# A nanobody against a Tenacibaculum PLAT domain-containing protein

The site on this PLAT domain-containing protein from Tenacibaculum posed a problem of mixed chemistry. Its strands and loops set tyrosines and aliphatic side chains among acids and bases, so a binder had to cover nonpolar surface without depriving nearby charges of partners.

Target sequence: MKEYLIWILLFTTATSSAQEKVFLNSGKTFKIEKKYYVNEIILNSDSTFIQRYYEFREKNGIESYKNSVPEIESNGTYSKSGKYYLFDQKSPNDFVNDYFKLTENKLIYLYCREGKWRKGARFKLKSE

Starting nanobody: QVQLVESGGGLVQAGDSLRLSCAASGLTSRMIIMGWFRQAPGREREFVASISRRGSSYYGTDSVKGRFAISRDNAKNTMYLQMNSLKPEDTAVYYCAADGIRLYDPDPIYWGQGTQVTVSS

Modelled complex:
Amino acid sequence: MKEYLIWILLFTTATSSAQEKVFLNSGKTFKIEKKYYVNEIILNSDSTFIQRYYEFREKNGIESYKNSVPEIESNGTYSKSGKYYLFDQKSPNDFVNDYFKLTENKLIYLYCREGKWRKGARFKLKSE
Amino acid sequence: QVQLVESGGGLVQAGDSLRLSCAASGLTSRMIIMGWFRQAPGREREFVASISRRGSSYYGTDSVKGRFAISRDNAKNTMYLQMNSLKPEDTAVYYCAADGIRLYDPDPIYWGQGTQVTVSS
């Protein structure tokens, strides 16, 4: 009875293991110096997320970004907030609430300016 | 609100050293690249050096490479420029700049107010 309940909980935990969705935004920047970047957002079904941001001096870094150490890594939870979503980050030093919209295959960053929501960076779902 | 405040400029003699500082506040966990630019009278602003959050540095010209050293203390949100063997041609207003992760449209570059460096012969 007790061992059967333990197996049910472990089986339920294993079968409910997060299906991750990986969203990517990459490109080229010319602001302070020439760099190529990858912005990776991983959404898990348990409502956790990881964001990793990479920069490279060479374009070929984009395809092999996982072999590199990210410039920034942050994590936390996400939740639905009305008609959009909110990241709740574990980085308390910056007081910026990050919002986003999800479609079937895109994650779209949102920010508010002059009382209107505006679209920012667009991330594409990475195929498995 | 992001702010960048430079300090450490002044009047020095040729051959002297100076250390510039740039203190950052606001959205600092998202700043990736910090850099120094300078502008001499009658000239266009030129890139001096930049440094990534992980400490990877890049220098604009051969004349500054080997004499200037850029560094960064992420715990203090401060960037430094150590300037050695200063020459009269290094005389300029030095500007701190910062750039963040790509999240907005447009993603801004942030600028400080500048600090004057004057190198007399």
């Amino acid at each position: 009875m007790k061992e059967y309940l333990i197996w049910i909980l472990l089986f339920t935990t294993a079968t409910s293991s997060a299906q991750e969705k990986v969203f990517l935004n990459s490109g080229k920047t010319f602001k302070i110096e020439k760099k190529y970047y990858v912005n990776e957002i991983i959404l898990n079904s348990d409502s956790t997320f990881i964001q990793r941001y990479y920069e490279f001096r060479e374009k070929n870094g984009i395809e092999s970004y996982k072999n590199s150490v990210p410039e920034i890594e942050s994590n936390g939870t996400y939740s639905k907030s009305g008609k959009y979503y909110l990241f709740d980050q574990k980085s308390p030093n910056d007081f910026v609430n990050d919002y986003f919209k999800l479609t079937e295959n895109k994650l779209i960053y949102l920010y508010c300016r002059e009382g209107k929501w505006r679209k920012g960076a667009r991330f594409k779902l990475k195929s498995e | 609100q992001v702010q960048l405040v430079e300090s450490g400029g002044g009047l020095v003699q040729a051959g002297d050293s100076l250390r510039l500082s740039c203190a950052a506040s606001g959205l600092t966990s998202r700043m990736i690249i910090m850099g120094w630019f300078r502008q001499a009278p009658g000239r266009e602003r030129e890139f001096v050096a930049s440094i990534s959050r992980r400490g990877s540095s890049y220098y604009g010209t051969d004349s500054v490479k080997g004499r200037f050293a850029i560094s960064r203390d992420n715990a203090k949100n401060t960037m430094y420029l150590q300037m050695n063997s200063l020459k009269p041609e290094d005389t300029a207003v030095y500007y701190c700049a910062a750039d963040g992760i790509r999240l907005y449209d447009p993603d801004p570059i942030y600028w400080g107010q500048g600090t004057q460096v004057t190198v007399s012969s």

All structures and binding effects described here were inferred by computation, not observed. Numbering is sequential along each chain, and residues are the binder's unless assigned to the target. Each candidate was built on the baseline, the best design so far.

## I33T and P106D

Versus the starting design, I33T with P106D was predicted to bind better. In CDR1, I33 had packed against target I32 and E55; threonine kept the I32 contact and hydrogen-bonded to target K35. In CDR3, aspartate replaced a proline with no steady partner and formed a salt bridge with target R113. Either polar pairing could have helped, and both changes entered the baseline.

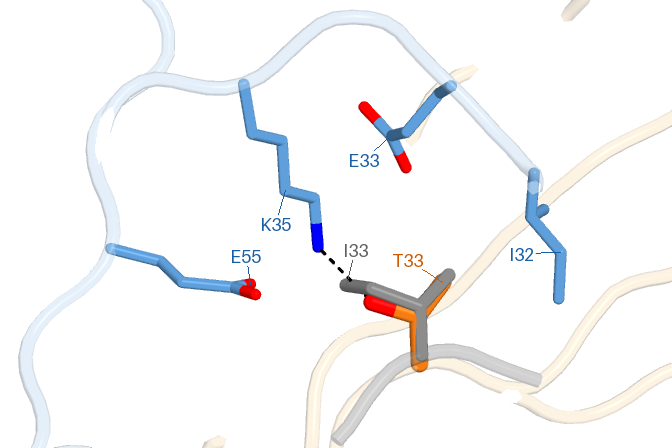
I33T beside target I32, K35 and E55, with the old side chain gray, the new one orange and target residues blue. Each close-up shows one of several predicted models, with close polar atoms joined by dashes; only those that persist from model to model count as bonds in the text.

## S50L

Predicted affinity fell with S50L. The CDR2 serine had hydrogen-bonded to target E33, whereas leucine could only rest against it, probably a poor exchange beside a carboxylate. The bonds from S56 to target R57 also disappeared.

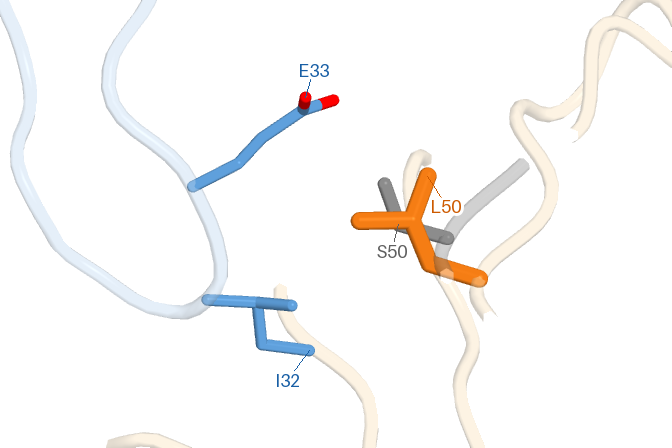
S50L near target I32 and E33.

## S52Y, A98W and D99Q

Together, S52Y, A98W and D99Q sharply lowered modelled affinity. Y52 exchanged serine's hydrogen bond to target E71 for packing against target K35 and E71. In CDR3, W98 only grazed target I32, as alanine had, while Q99 kept aspartate's contacts and added a bond to target T29. The added bulk may have displaced CDR2, since S56 lost hold of target R57.

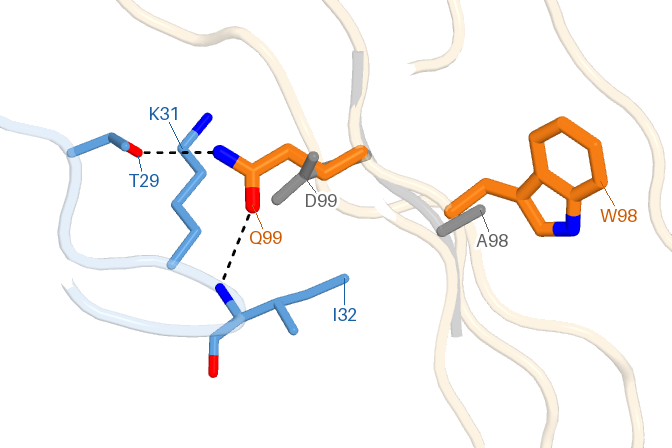
D99Q and A98W near target T29, K31 and I32.

## Y104E

Introduced into CDR3, Y104E left predicted affinity about the same. Tyrosine had bonded to target D98 and packed against target Y109 and Y111. Glutamate retained Y111 and paired with target R113, perhaps offsetting the losses. The baseline stood.

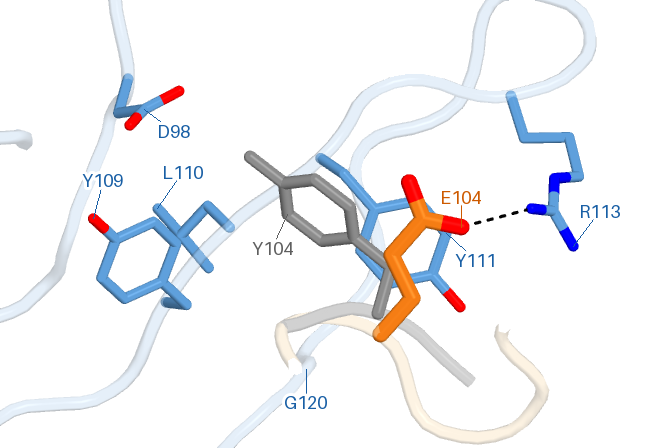
Y104E among target D98, Y109, Y111 and R113.

## D105K

The computed effect of D105K was roughly neutral, and it was not kept. Aspartate had only brushed target Y111 and K119; lysine bonded to Y111 through its backbone. Tolerance of a charge reversal suggested that this CDR3 side chain mattered little.

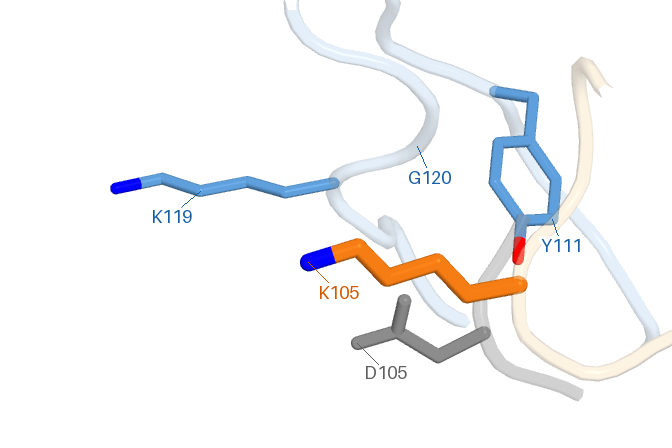
D105K near target Y111 and K119.

## T33P and I101V

The sequence containing T33P and I101V was predicted to bind far more loosely. No reliable pose emerged, so its contacts were unknown. Proline lacked the hydroxyl that had bonded to target K35 and could have strained CDR1, while valine shortened a CDR3 side chain that had packed against target Y53.

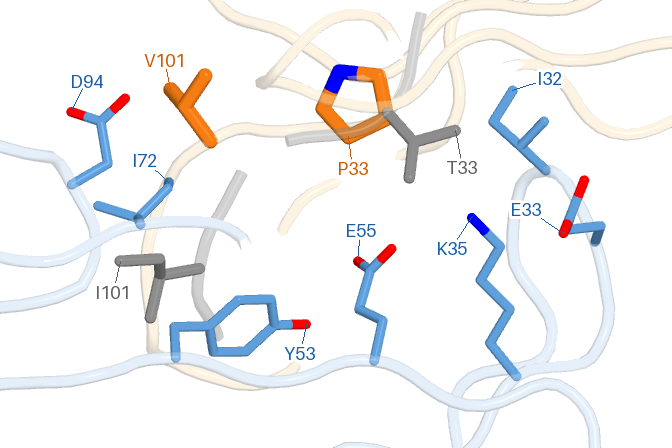
T33P and I101V with target I32, K35 and Y53.

## S29T, R53H and P108I

Against the baseline, S29T, R53H and P108I were predicted to bind worse. In CDR1, T29 traded a hydrogen bond to target D94 for packing on target D94 and F95. H53 kept arginine's CDR2 contacts with target E71 and I72, adding a bond to the E71 backbone, and position 108 remained peripheral. Losing the D94 bond, along with those from S56 to target R57, may have outweighed the gains.

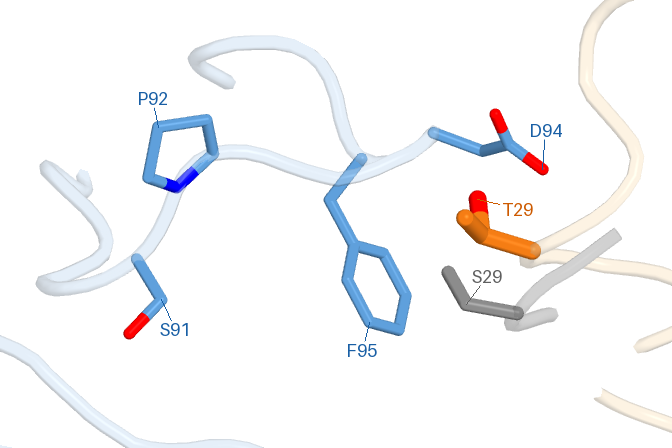
S29T near target D94 and F95.

## R54N

Expected affinity was essentially unaltered by R54N, which was set aside. Asparagine gave up a salt bridge with target E71 but hydrogen-bonded to it instead, and still bonded to the backbone of target V69. This CDR2 position apparently did not need a charge.

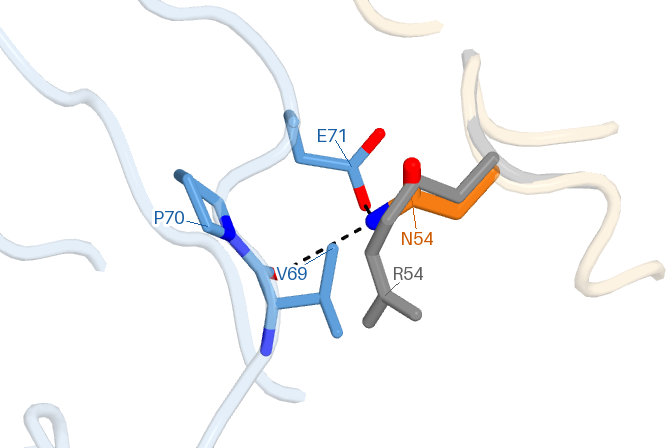
R54N beside target V69, P70 and E71.

## T33A, Y58Q and L103T

Combining T33A, Y58Q and L103T lowered predicted affinity. Alanine lost the bond to target K35 and scarcely reached target I32. T103 kept its backbone pairing with target A121 and its contact with target Y109, but lost target F123. Q58 gained packing on target R57, probably too little to repay those losses.

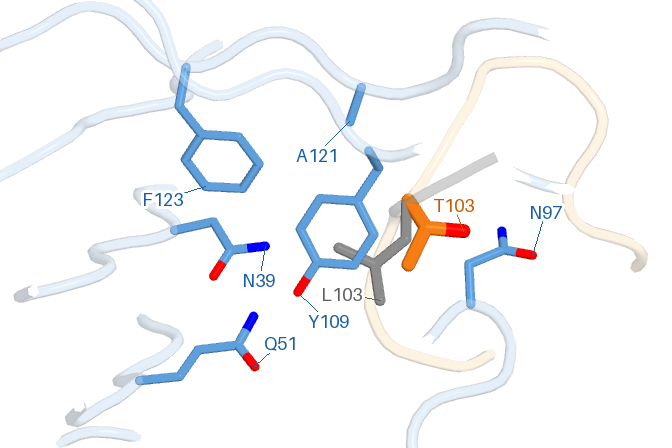
L103T near target Y109, A121 and F123.

## I32M

With I32M in CDR1, modelled affinity was largely conserved. Methionine still covered target Y53 and I72, though no longer target E55 and E71, suggesting that the nonpolar contacts mattered more. Isoleucine stayed in the baseline.

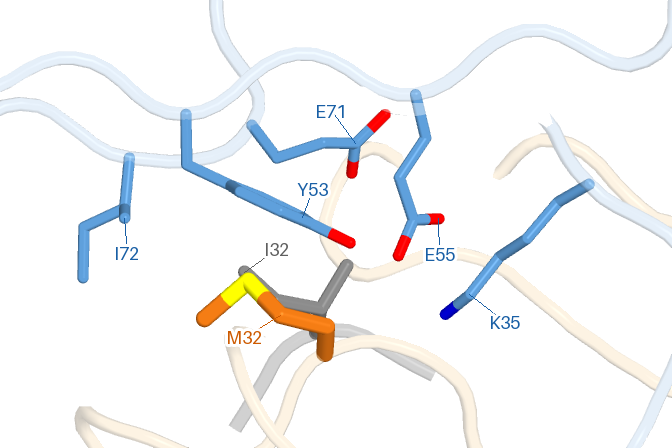
I32M among target Y53, E55, E71 and I72.

## R30Y, A97K and L103S

The predicted effect of R30Y, A97K and L103S was detrimental. Tyrosine in CDR1 forfeited arginine's salt bridge with target D98 and its bond to target Q89. Serine, like threonine before it, lost target F123. K97 kept alanine's contact with target I32 and added a bond to the backbone of target K31, apparently without compensating.

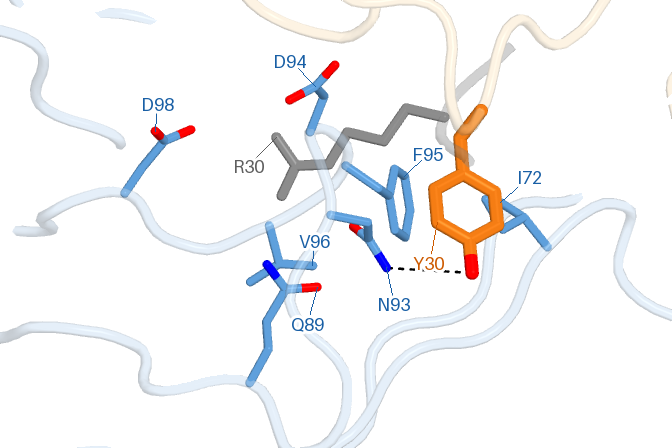
R30Y near target Q89, D94 and D98.

## I32V, S57T and Y104R

The sequence containing I32V, S57T and Y104R was predicted to bind more tightly and became the baseline. Valine kept isoleucine's packing partners, and T57 in CDR2 remained marginal. R104 retained target Y111 but lost target D98 and Y109. New bonds ran from L27, S29 and T33 to target D94, S91 and E55, respectively, so CDR1 may have settled better, though no single change could be credited.

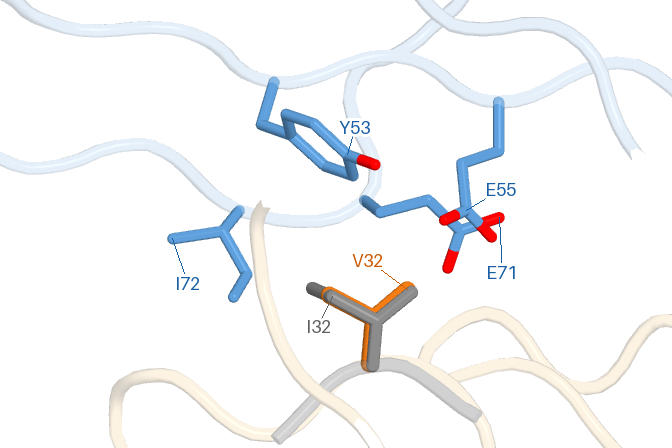
I32V among target Y53, E55, E71 and I72.

## M31I

Versus that baseline, M31I was predicted to bind better and was carried forward. Both side chains only skimmed target I72, so direct contact did not explain the gain. Isoleucine may have reshaped CDR1, which lost some hydrogen bonds, while L103 and R104 gained packing on target F123 and Y109, respectively.

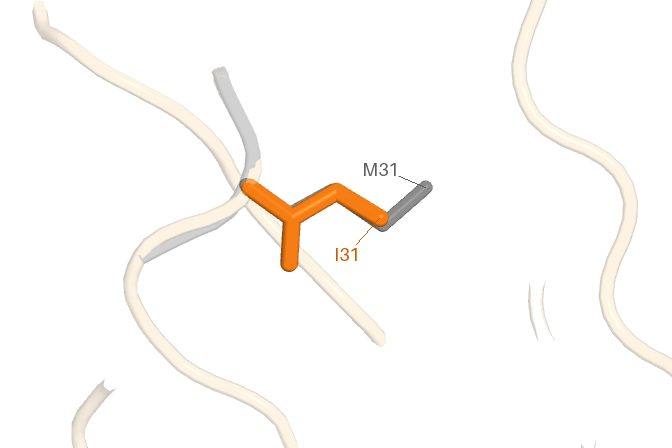
M31I, with no target residue close enough to be drawn.

## T57S

Computed affinity was about unchanged by T57S, and threonine stayed. Neither residue made much contact with target R57. This reversion suggested that the earlier joint gain came from I32V, Y104R or both.

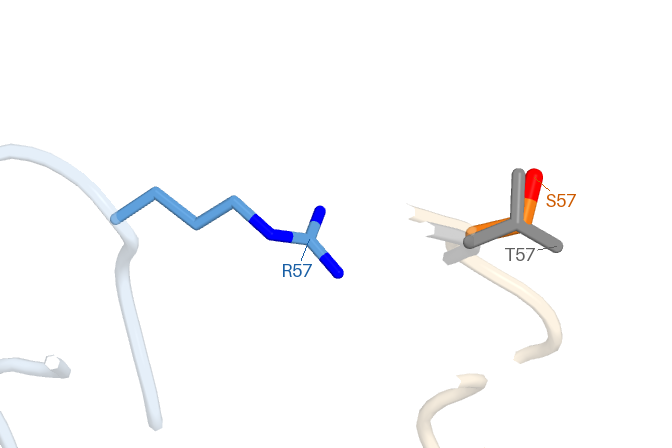
T57S near target R57.

## T33Y

T33Y cut predicted affinity severely. The ring lay against target E33, K35 and E55, but threonine's bond to K35 and packing on target I32 were gone. CDR3 also lost target F123 and Y109, suggesting that tyrosine was too large to let the binder seat properly.

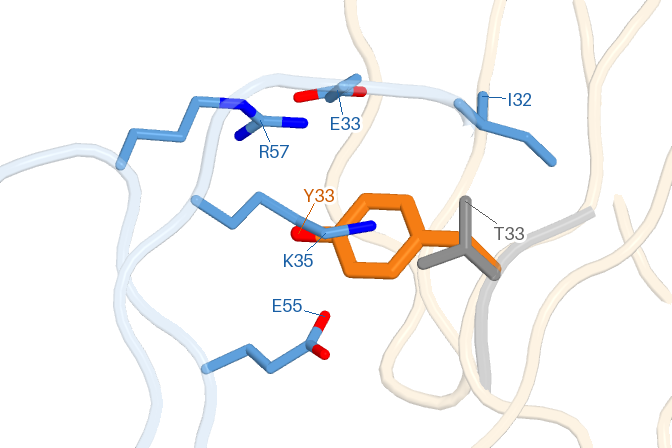
T33Y among target I32, E33, K35 and E55.

## G100T

Introduced into CDR3, G100T gave a similar predicted affinity and was not retained. Glycine had grazed target Y53, and threonine merely grazed target K31. R30's bond to target Q89 vanished, as it had with Y104E, and so seemed dispensable.

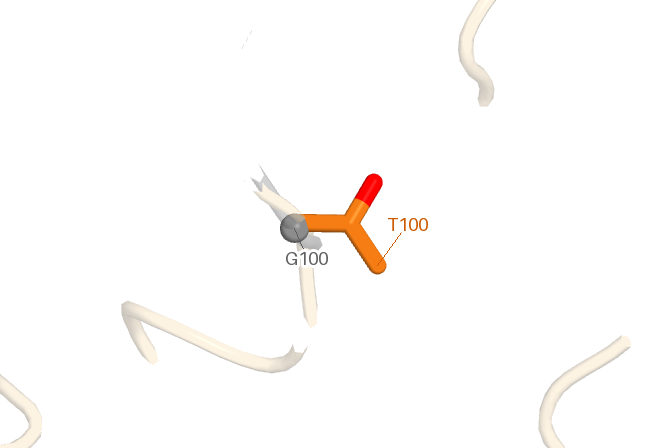
G100T, with no target residue near enough to be shown.

## Y58H and D106E

The modelled effect of Y58H with D106E was about neutral, leaving the baseline in place. Histidine replaced packing on target E33 with hydrogen bonds to target E33 and R57, perhaps making up for a bond lost from S56 to that arginine. Glutamate preserved the salt bridge with target R113.

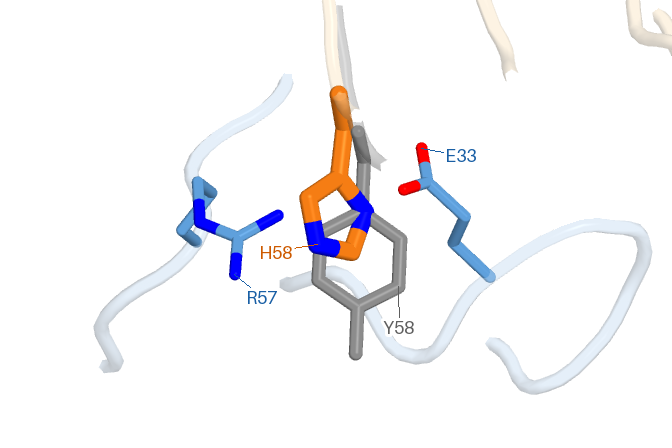
Y58H beside target E33 and R57.

## I101L

The sequence containing I101L was predicted to bind more loosely. Leucine kept target Y53 and reached target I72, but neighboring R102 lost its packing on Y53 and its backbone bond to target N39. Moving the side-chain branch probably shifted this stretch of CDR3.

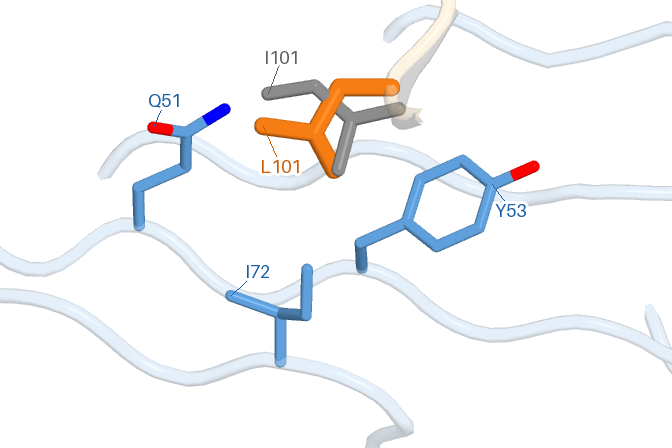
I101L near target Q51, Y53 and I72.

## What the target wanted from a binder

The best design carried M31I, I32V, I33T, S57T, Y104R and P106D. Its modelled interface was confident, and it was predicted to bind far better than the start.

Final sequence: QVQLVESGGGLVQAGDSLRLSCAASGLTSRIVTMGWFRQAPGREREFVASISRRGSTYYGTDSVKGRFAISRDNAKNTMYLQMNSLKPEDTAVYYCAADGIRLRDDDPIYWGQGTQVTVSS

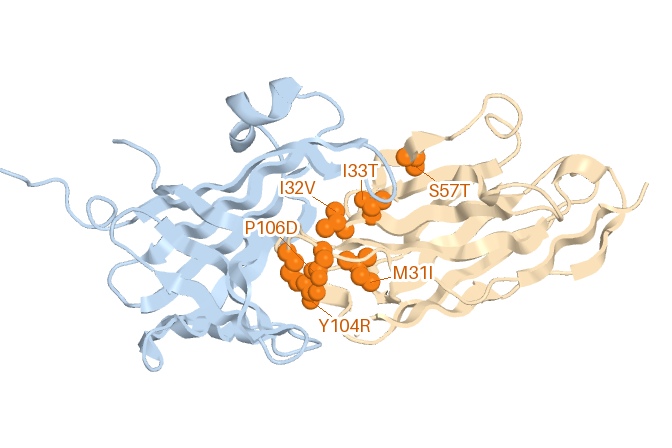
The final complex, with the target pale blue, the binder pale orange and side chains differing from the start as orange spheres.

The predictions favored nonpolar side chains at binder positions 32 and 101 over target Y53, with isoleucine preferred at 101 and at the nearby CDR1 position 31. Position 33 suited threonine, small enough to pack against target I32 while bonding to target K35. Binder L103 paired with the backbone of target A121 and covered target Y109 and F123; smaller polar replacements appeared only in weaker combinations.

Around this core, the favored designs placed hydroxyls at 29, 50, 52 and 56 against target D94, E33, E71 and R57, respectively. They also held an arginine at 30 for target D98 and an acid at 106 for target R113, although most of these pairings were never tested alone. Positions 54, 57, 100, 104 and 105 tolerated substitution.

The predictions argued against tyrosine at 33, leucine at 50 or 101 and, less certainly, proline at 33 or added aromatic bulk at 52 and 98. Extra contact was a poor bargain when it disturbed a neighbor's fit.